The target is TFB5, a small subunit of the general transcription and DNA repair factor IIH, from Agaricomycetes fungi; the sequence may represent a single domain. The site comprises an extended stretch near the N-terminus, the neighbouring strands and an adjoining helical face. The binder is a 77-residue miniprotein.

Target sequence: MVMKAVKGVLLTCDAAVKQILLVMNEAQSFIIEDLDDFHLLIKQDEEDRIRRQLETEVRLTSSLSFDLADPS

Starting binder: QLNLKNKGGINISMSEPYEKDENLGIIIYNPEITYDEDISKEEAIKIAEKYAEENKDKSKEMQIFLKYFIKKIKKQQ

Here is the predicted structure of the unmutated complex.
Amino acid sequence: MVMKAVKGVLLTCDAAVKQILLVMNEAQSFIIEDLDDFHLLIKQDEEDRIRRQLETEVRLTSSLSFDLADPS
Amino acid sequence: QLNLKNKGGINISMSEPYEKDENLGIIIYNPEITYDEDISKEEAIKIAEKYAEENKDKSKEMQIFLKYFIKKIKKQQ
Repeated sequence: MVMKAVKGVLLTCDAAVKQILLVMNEAQSFIIEDLDDFHLLIKQDEEDRIRRQLETEVRLTSSLSFDLADPS
Repeated sequence: QLNLKNKGGINISMSEPYEKDENLGIIIYNPEITYDEDISKEEAIKIAEKYAEENKDKSKEMQIFLKYFIKKIKKQQ
């Protein structure tokens, strides 16, 4: 019996984070499907790379604007 | 984690949020649907639609992934 799979890493994110991910995708594609304004499906083997790069992007944004404006 | 076992060879699973990272502003899920390659497109879609209806009060992410699955199956060669 041969089984097939439909799978991936589904990300729920706000509009700002999604924009960052869309720009990152231009440099090196990792998005399987743009599902809606707040959801992306990405390749499983890209998850670790994308998380680490996103941490850098978010950390830089927080450092620049954190002092007063980061409620989370 | 949600699972639907079916004698037609479809198993649907999706973790609860695999990781919620408030600092990154993301939530991560690992959805997976496995199915017998010999299942007909119509039967796979019917099962997925039934699962979506039976679980319509579950997470929005599950509903989104089920829609993607149905779309992908309809495009299958």

At the start, binder I27, Y29, I33, Y35 and E37 form backbone hydrogen bonds along target V2 to T12. The binder's second helix covers target V6, L10, L35 and L41, while binder L24 rests on the helix bearing target L54 and V58. All structures and binding outcomes here are computed, not measured. Each step mutates the incumbent, the best design so far.

## Step 1: Y18L/E61K

Binder Y18, in the third strand, grazes target E47. Binder E61, in the second helix, packs on target L10 and H39 and hydrogen-bonds to T12 and H39. Against the incumbent, predicted binding is judged far worse, and both mutations are dropped.

L18 still grazes target E47, but K61 keeps only the L10 contact. Lysine cannot accept hydrogen bonds as a carboxylate does, making E61K the likelier cause, although it is not tested alone.

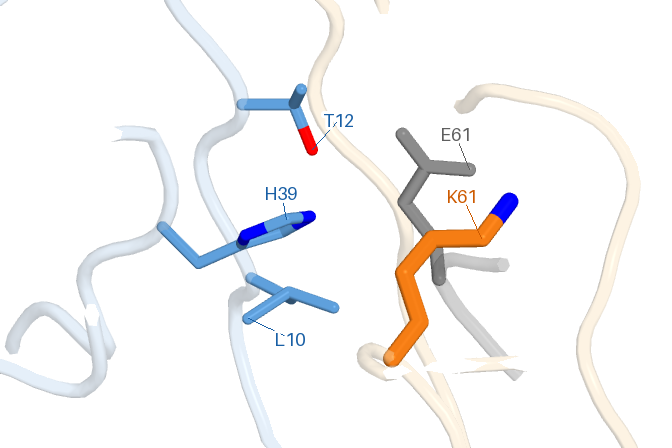
E61K beside target L10, T12 and H39, with the old side chain gray, the new one orange and target residues blue. Here and below, any dashes link polar atoms that lie close in one sampled model; the text counts only contacts that most of the models share.

## Step 2: P31A

Binder P31, in the fifth strand, packs on target L10. With P31A, modelled binding appears diminished, so proline stays.

A31 forms a backbone hydrogen bond with target G8, but neither it nor binder F65 packs on L10. The new bond may not make up for the lost hydrophobic cover.

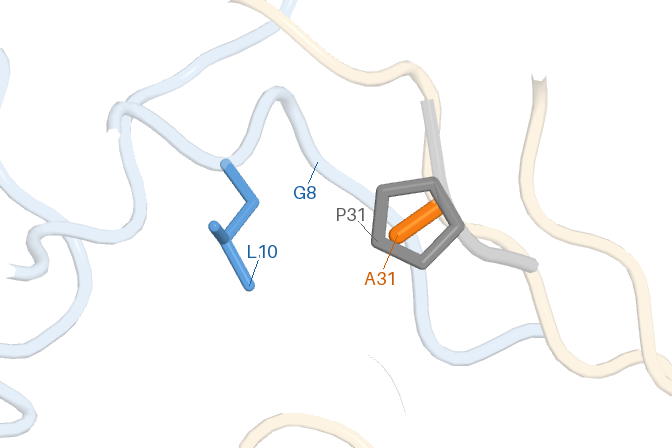
P31A with target G8 and L10.

## Step 3: Y18F

Y18F removes the hydroxyl from the binder tyrosine that brushes target E47. The variant is predicted to perform on par with the incumbent and is not kept.

F18 has no persistent contact, suggesting that the hydroxyl contributes little in this pose.

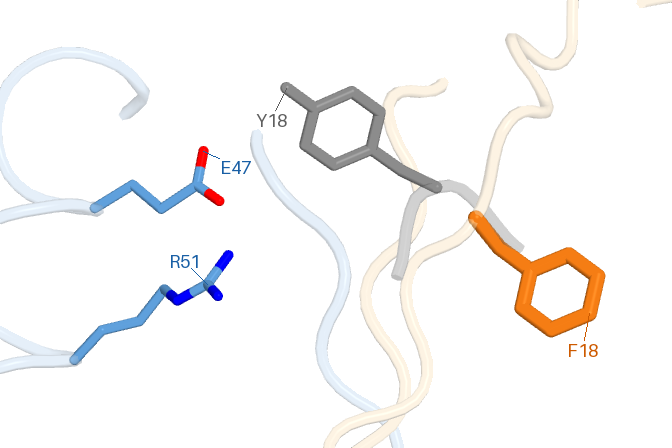
Y18F with target E47 and R51.

## Step 4: Y18H/E37Y

Binder Y18 lightly touches target E47, while loop residue E37 pairs with the backbone of target V2 and packs on V2 and K4. Were the binder to take on Y18H/E37Y, the expected result would be a loss of binding. Neither is kept.

H18 and Y37 make the same contacts as their predecessors, leaving the loss unexplained. Removing a negative charge near target K4 could matter, but the mutations are not separated.

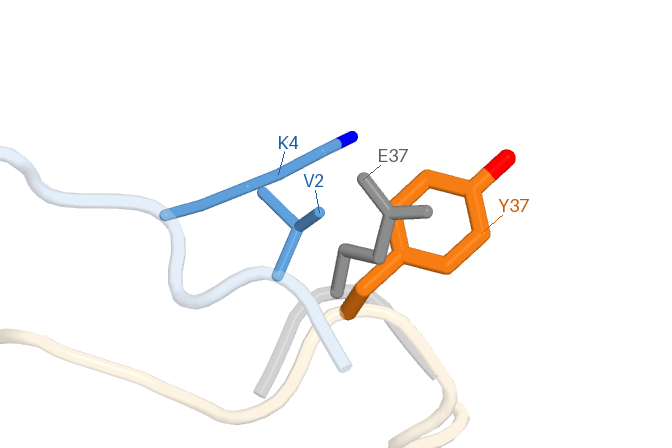
E37Y with target V2 and K4.

## Step 5: K20L/D21N

In the binder's third strand, K20 has no lasting contact and D21 lies near the like-charged target E55. The variant is predicted to be better able to bind, and becomes the incumbent.

L20 packs on target L11, R51 and L54, with a backbone hydrogen bond to R51. N21 skims target L54, E55 and V58. Nearby, binder Y18 gains a hydrogen bond to E47, N23 reaches V58, and E19 trades its R51 salt bridge for a backbone hydrogen bond. Hydrophobic burial and relief of charge repulsion are both plausible; this step cannot apportion the credit.

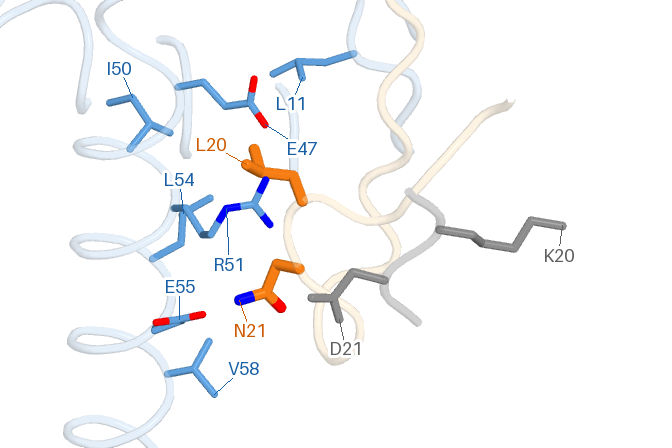
K20L/D21N with target L11, E47, I50, R51, L54, E55 and V58, the old binder laid onto the new pose.

## Step 6: I26V

Binder I26, in the fourth strand, now packs on target L11, C13 and V17. Predicted binding of I26V is judged worse than the incumbent's, so isoleucine stays.

V26 reaches only L11. Binder L20 loses its own L11 contact, and the backbone hydrogen bonds from E19 and L20 to target R51 disappear. Shortening the side chain by one carbon apparently loosens the surrounding cluster.

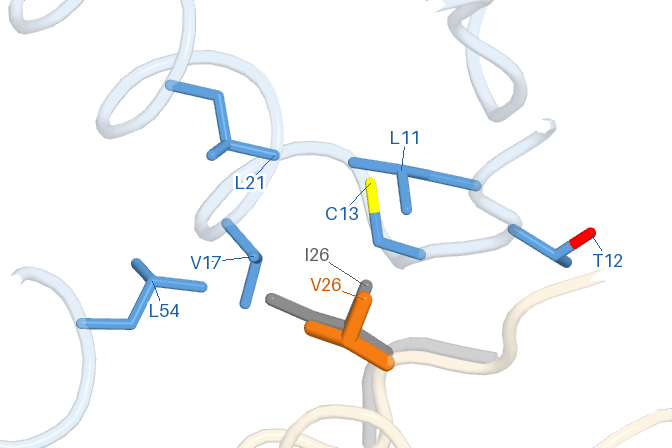
I26V with target L11, T12, C13, V17, L21 and L54.

## Step 7: D36P

Binder D36, at the end of the fifth strand, grazes target M1, V2 and M3. With D36P, computed binding appears unaffected, and the incumbent stands.

P36 packs on target M1 and M3, while binder E61 stops packing on H39. Extra contact with a possibly mobile terminus may be worth little.

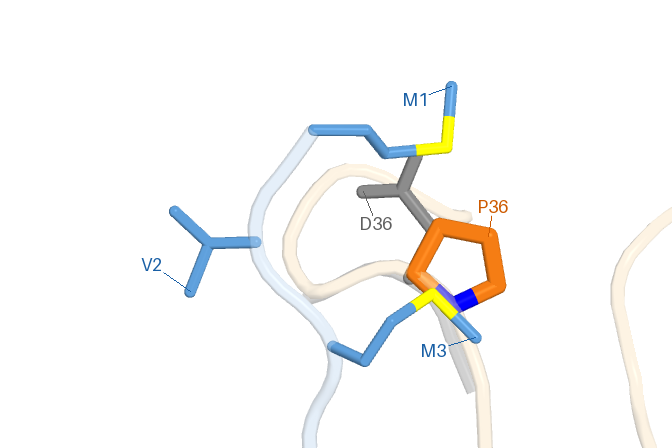
D36P with target M1, V2 and M3.

## Step 8: E22K/P31A

Binder loop residue E22 has no regular contact, and P31 rests on target L10. The pair performs on par with the incumbent in the prediction and is not adopted.

K22 also stays clear of the target. A31 again exchanges L10 packing for a backbone bond to G8, and binder L20 loses some contacts. The contacts do not explain why P31A is tolerated here, unlike in step 2; either E22K or the newer background could be responsible.

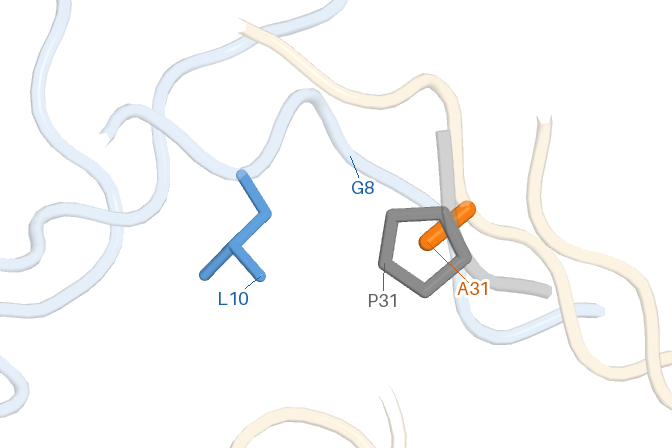
P31A with target G8 and L10.

## Step 9: L20K

Binder L20 sits against target L11, R51 and L54. Were it to revert to lysine, with N21 retained, the predicted result would be a loss of binding. Leucine stays.

K20 finds no stable contact, and binder N23 and L24 lose target V58 and V17, respectively. The salt bridge from binder E19 to R51 returns, but apparently does not compensate. This isolates a contribution from leucine, probably because it can bury itself where a charged side chain would pay to shed water.

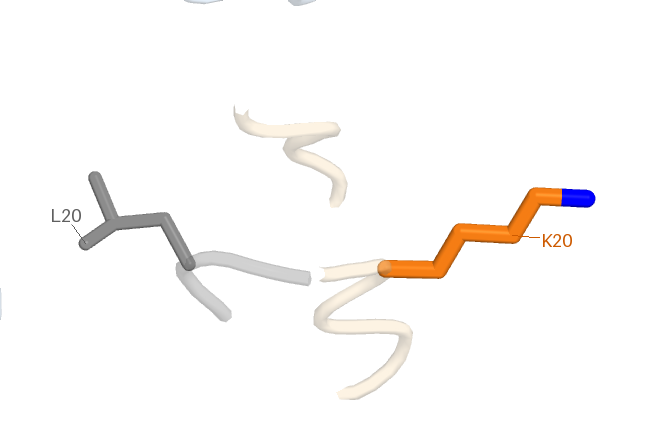
L20K, with the old binder laid onto the new pose and no target residue near enough to draw.

## Step 10: I28A

Binder I28, in the fourth strand, packs on target V9, L11 and E47. I28A is expected to leave the binder better able to bind, and this variant takes over as incumbent.

A28 only brushes target V9, L10 and L11, while binder Y18 and L20 now pack on E47. Some contacts go, including L20's packing on target L54 and E61's hydrogen bond to H39. The smaller side chain probably lets its neighbours settle against the target helix.

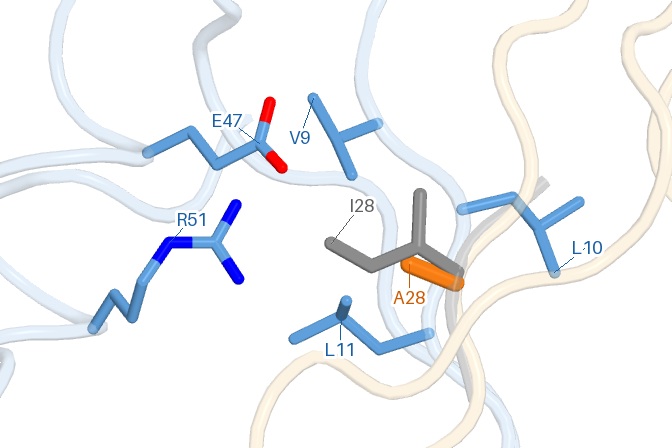
I28A with target V9, L10, L11, E47 and R51.

## Step 11: N30P

Binder N30, in the loop between the fourth and fifth strands, lightly touches target G8, V9 and E47. Compared with the incumbent, N30P is judged worse in predicted binding and is discarded.

P30 grazes only G8. So small a change in contacts explains little; proline may constrain the backbone awkwardly between two segments that pair with the target.

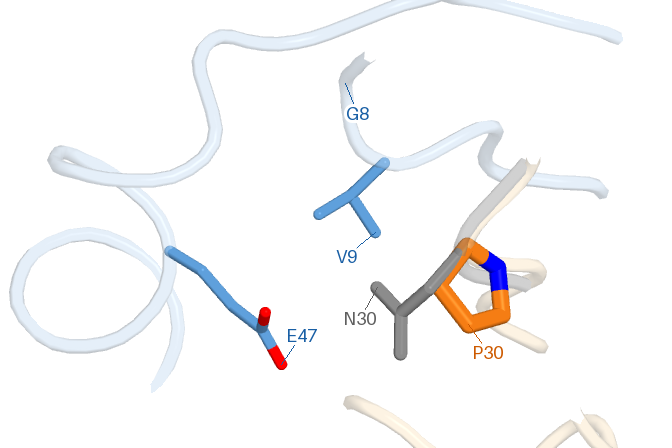
N30P with target G8, V9 and E47.

## Step 12: N23K

Binder loop residue N23 packs on target V58. In the presence of N23K, modelled binding appears unaffected, so asparagine remains.

K23 packs on the same valine. This edge position probably leaves room for either polar end group to face water.

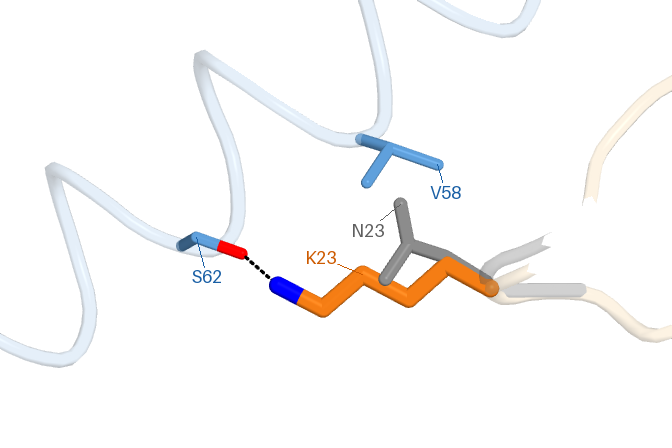
N23K with target V58 and S62.

## Step 13: T34I

Binder T34, in the fifth strand, packs on target A5. T34I is predicted to perform about as well as the incumbent and is not carried forward.

I34 packs on target M3 instead, as does binder D36. The added hydrophobicity seems only to exchange one contact for another.

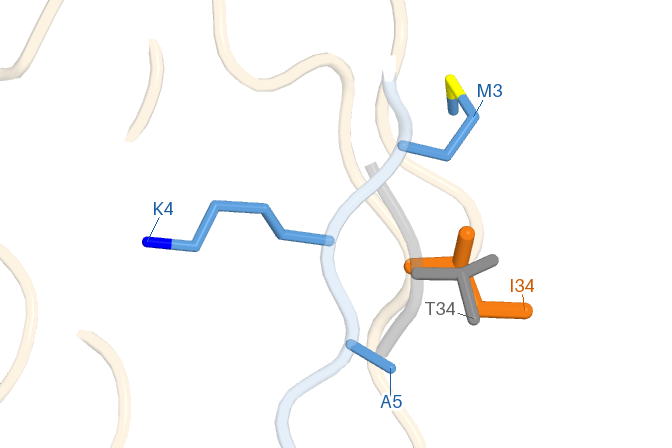
T34I with target M3, K4 and A5.

## Step 14: Q76L

Binder Q76, near the C-terminus, has no consistent target contact. Were the binder to take on Q76L, no change in binding would be expected. Glutamine stays.

L76 likewise makes no lasting contact, so it presumably has no target surface to bury.

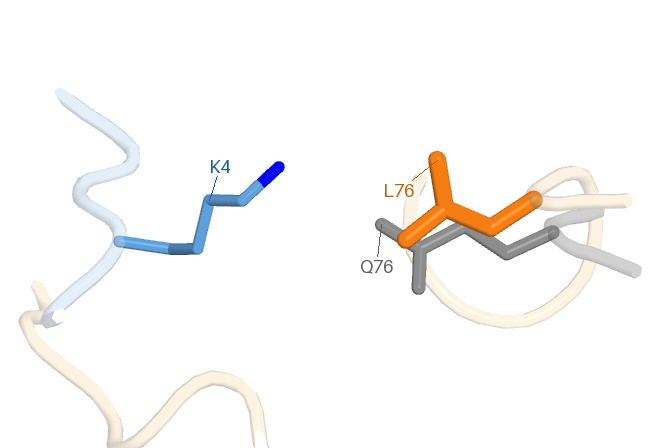
Q76L with target K4.

## Step 15: Y18F/L20F

Binder Y18 now hydrogen-bonds to and packs on target E47, while L20 packs on L11, E47 and R51. The variant is predicted to be just as able to bind, and the incumbent is retained.

F20 keeps leucine's contacts, extends to target I42, I50 and L54, and forms a backbone hydrogen bond to R51. F18 cannot hydrogen-bond to E47 and merely skims it, V9 and R51. A gain at one position may offset a loss at the other, or both may be neutral.

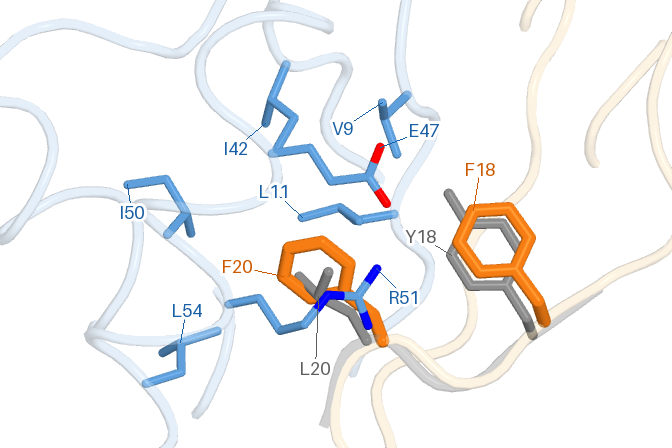
Y18F/L20F with target V9, L11, I42, E47, I50, R51 and L54.

## Step 16: Y29F

Binder Y29, in the fourth strand, pairs with the backbone of target L10 and packs on its side chain. Predicted binding of Y29F is judged equivalent to the incumbent's, so tyrosine stays.

F29 preserves both interactions, and binder F65 also reaches L10. The ring and backbone appear sufficient without the hydroxyl.

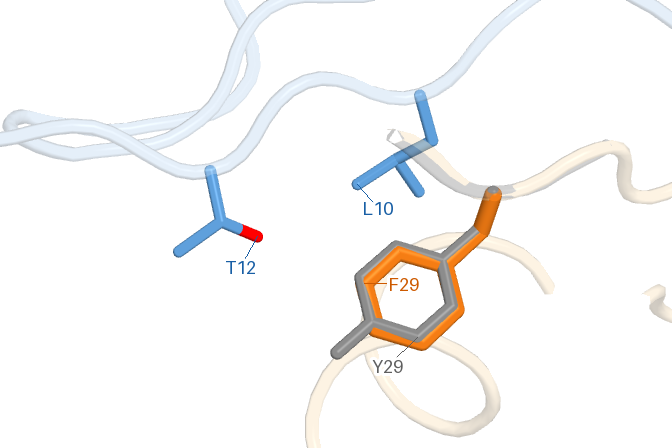
Y29F with target L10 and T12.

## Step 17: A28Y

Binder A28 sits lightly against target V9, L10 and L11. With A28Y, computed binding appears greatly diminished, and the mutation is rejected.

Y28 packs on target V9, L11 and E47, much as isoleucine did. Binder L20 loses L11 and E47, and N23 loses V58. The ring probably crowds out its neighbours, consistent with the predicted preference for alanine over both larger residues.

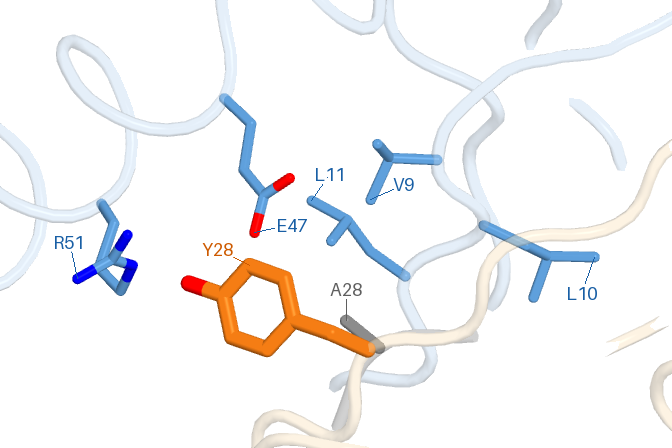
A28Y with target V9, L10, L11, E47 and R51.

## What the predictions favor

The best design comes from step 10 and carries K20L/D21N/I28A. It is predicted to bind far better than the start, with a confidently modelled interface.

Final binder: QLNLKNKGGINISMSEPYELNENLGIIAYNPEITYDEDISKEEAIKIAEKYAEENKDKSKEMQIFLKYFIKKIKKQQ

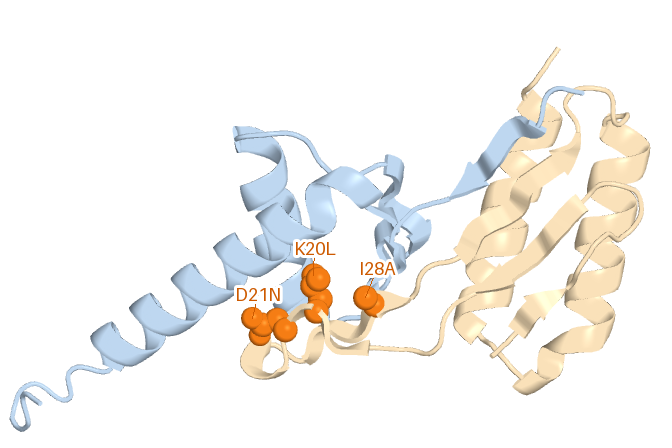
The final complex, with the target pale blue, the binder pale orange and side chains that differ from the start as orange spheres.

The modelled interface rests on backbone pairing along target V2 to T12. Beside it, binder I64, F65, Y68 and F69 supply hydrophobic cover for target V6, L35 and L41, though these positions are not varied.

Around target L11 and the adjoining helices, the predictions favor a hydrophobic residue at binder position 20, isoleucine over valine at 26, and a small side chain at 28. Leucine works at 20, and phenylalanine is tolerated alongside Y18F. Neutral N21 near target E55 and the hydrogen-bonding E61 at target T12 are reasonable to keep, although neither is tested alone. Either tyrosine or phenylalanine suits position 29, and proline is the safer choice at 31.

The predictions disfavor bulk at 28, lysine at 20 and proline at 30. Adding hydrophobicity at the peripheral positions 34, 36 and 76 brings no predicted gain.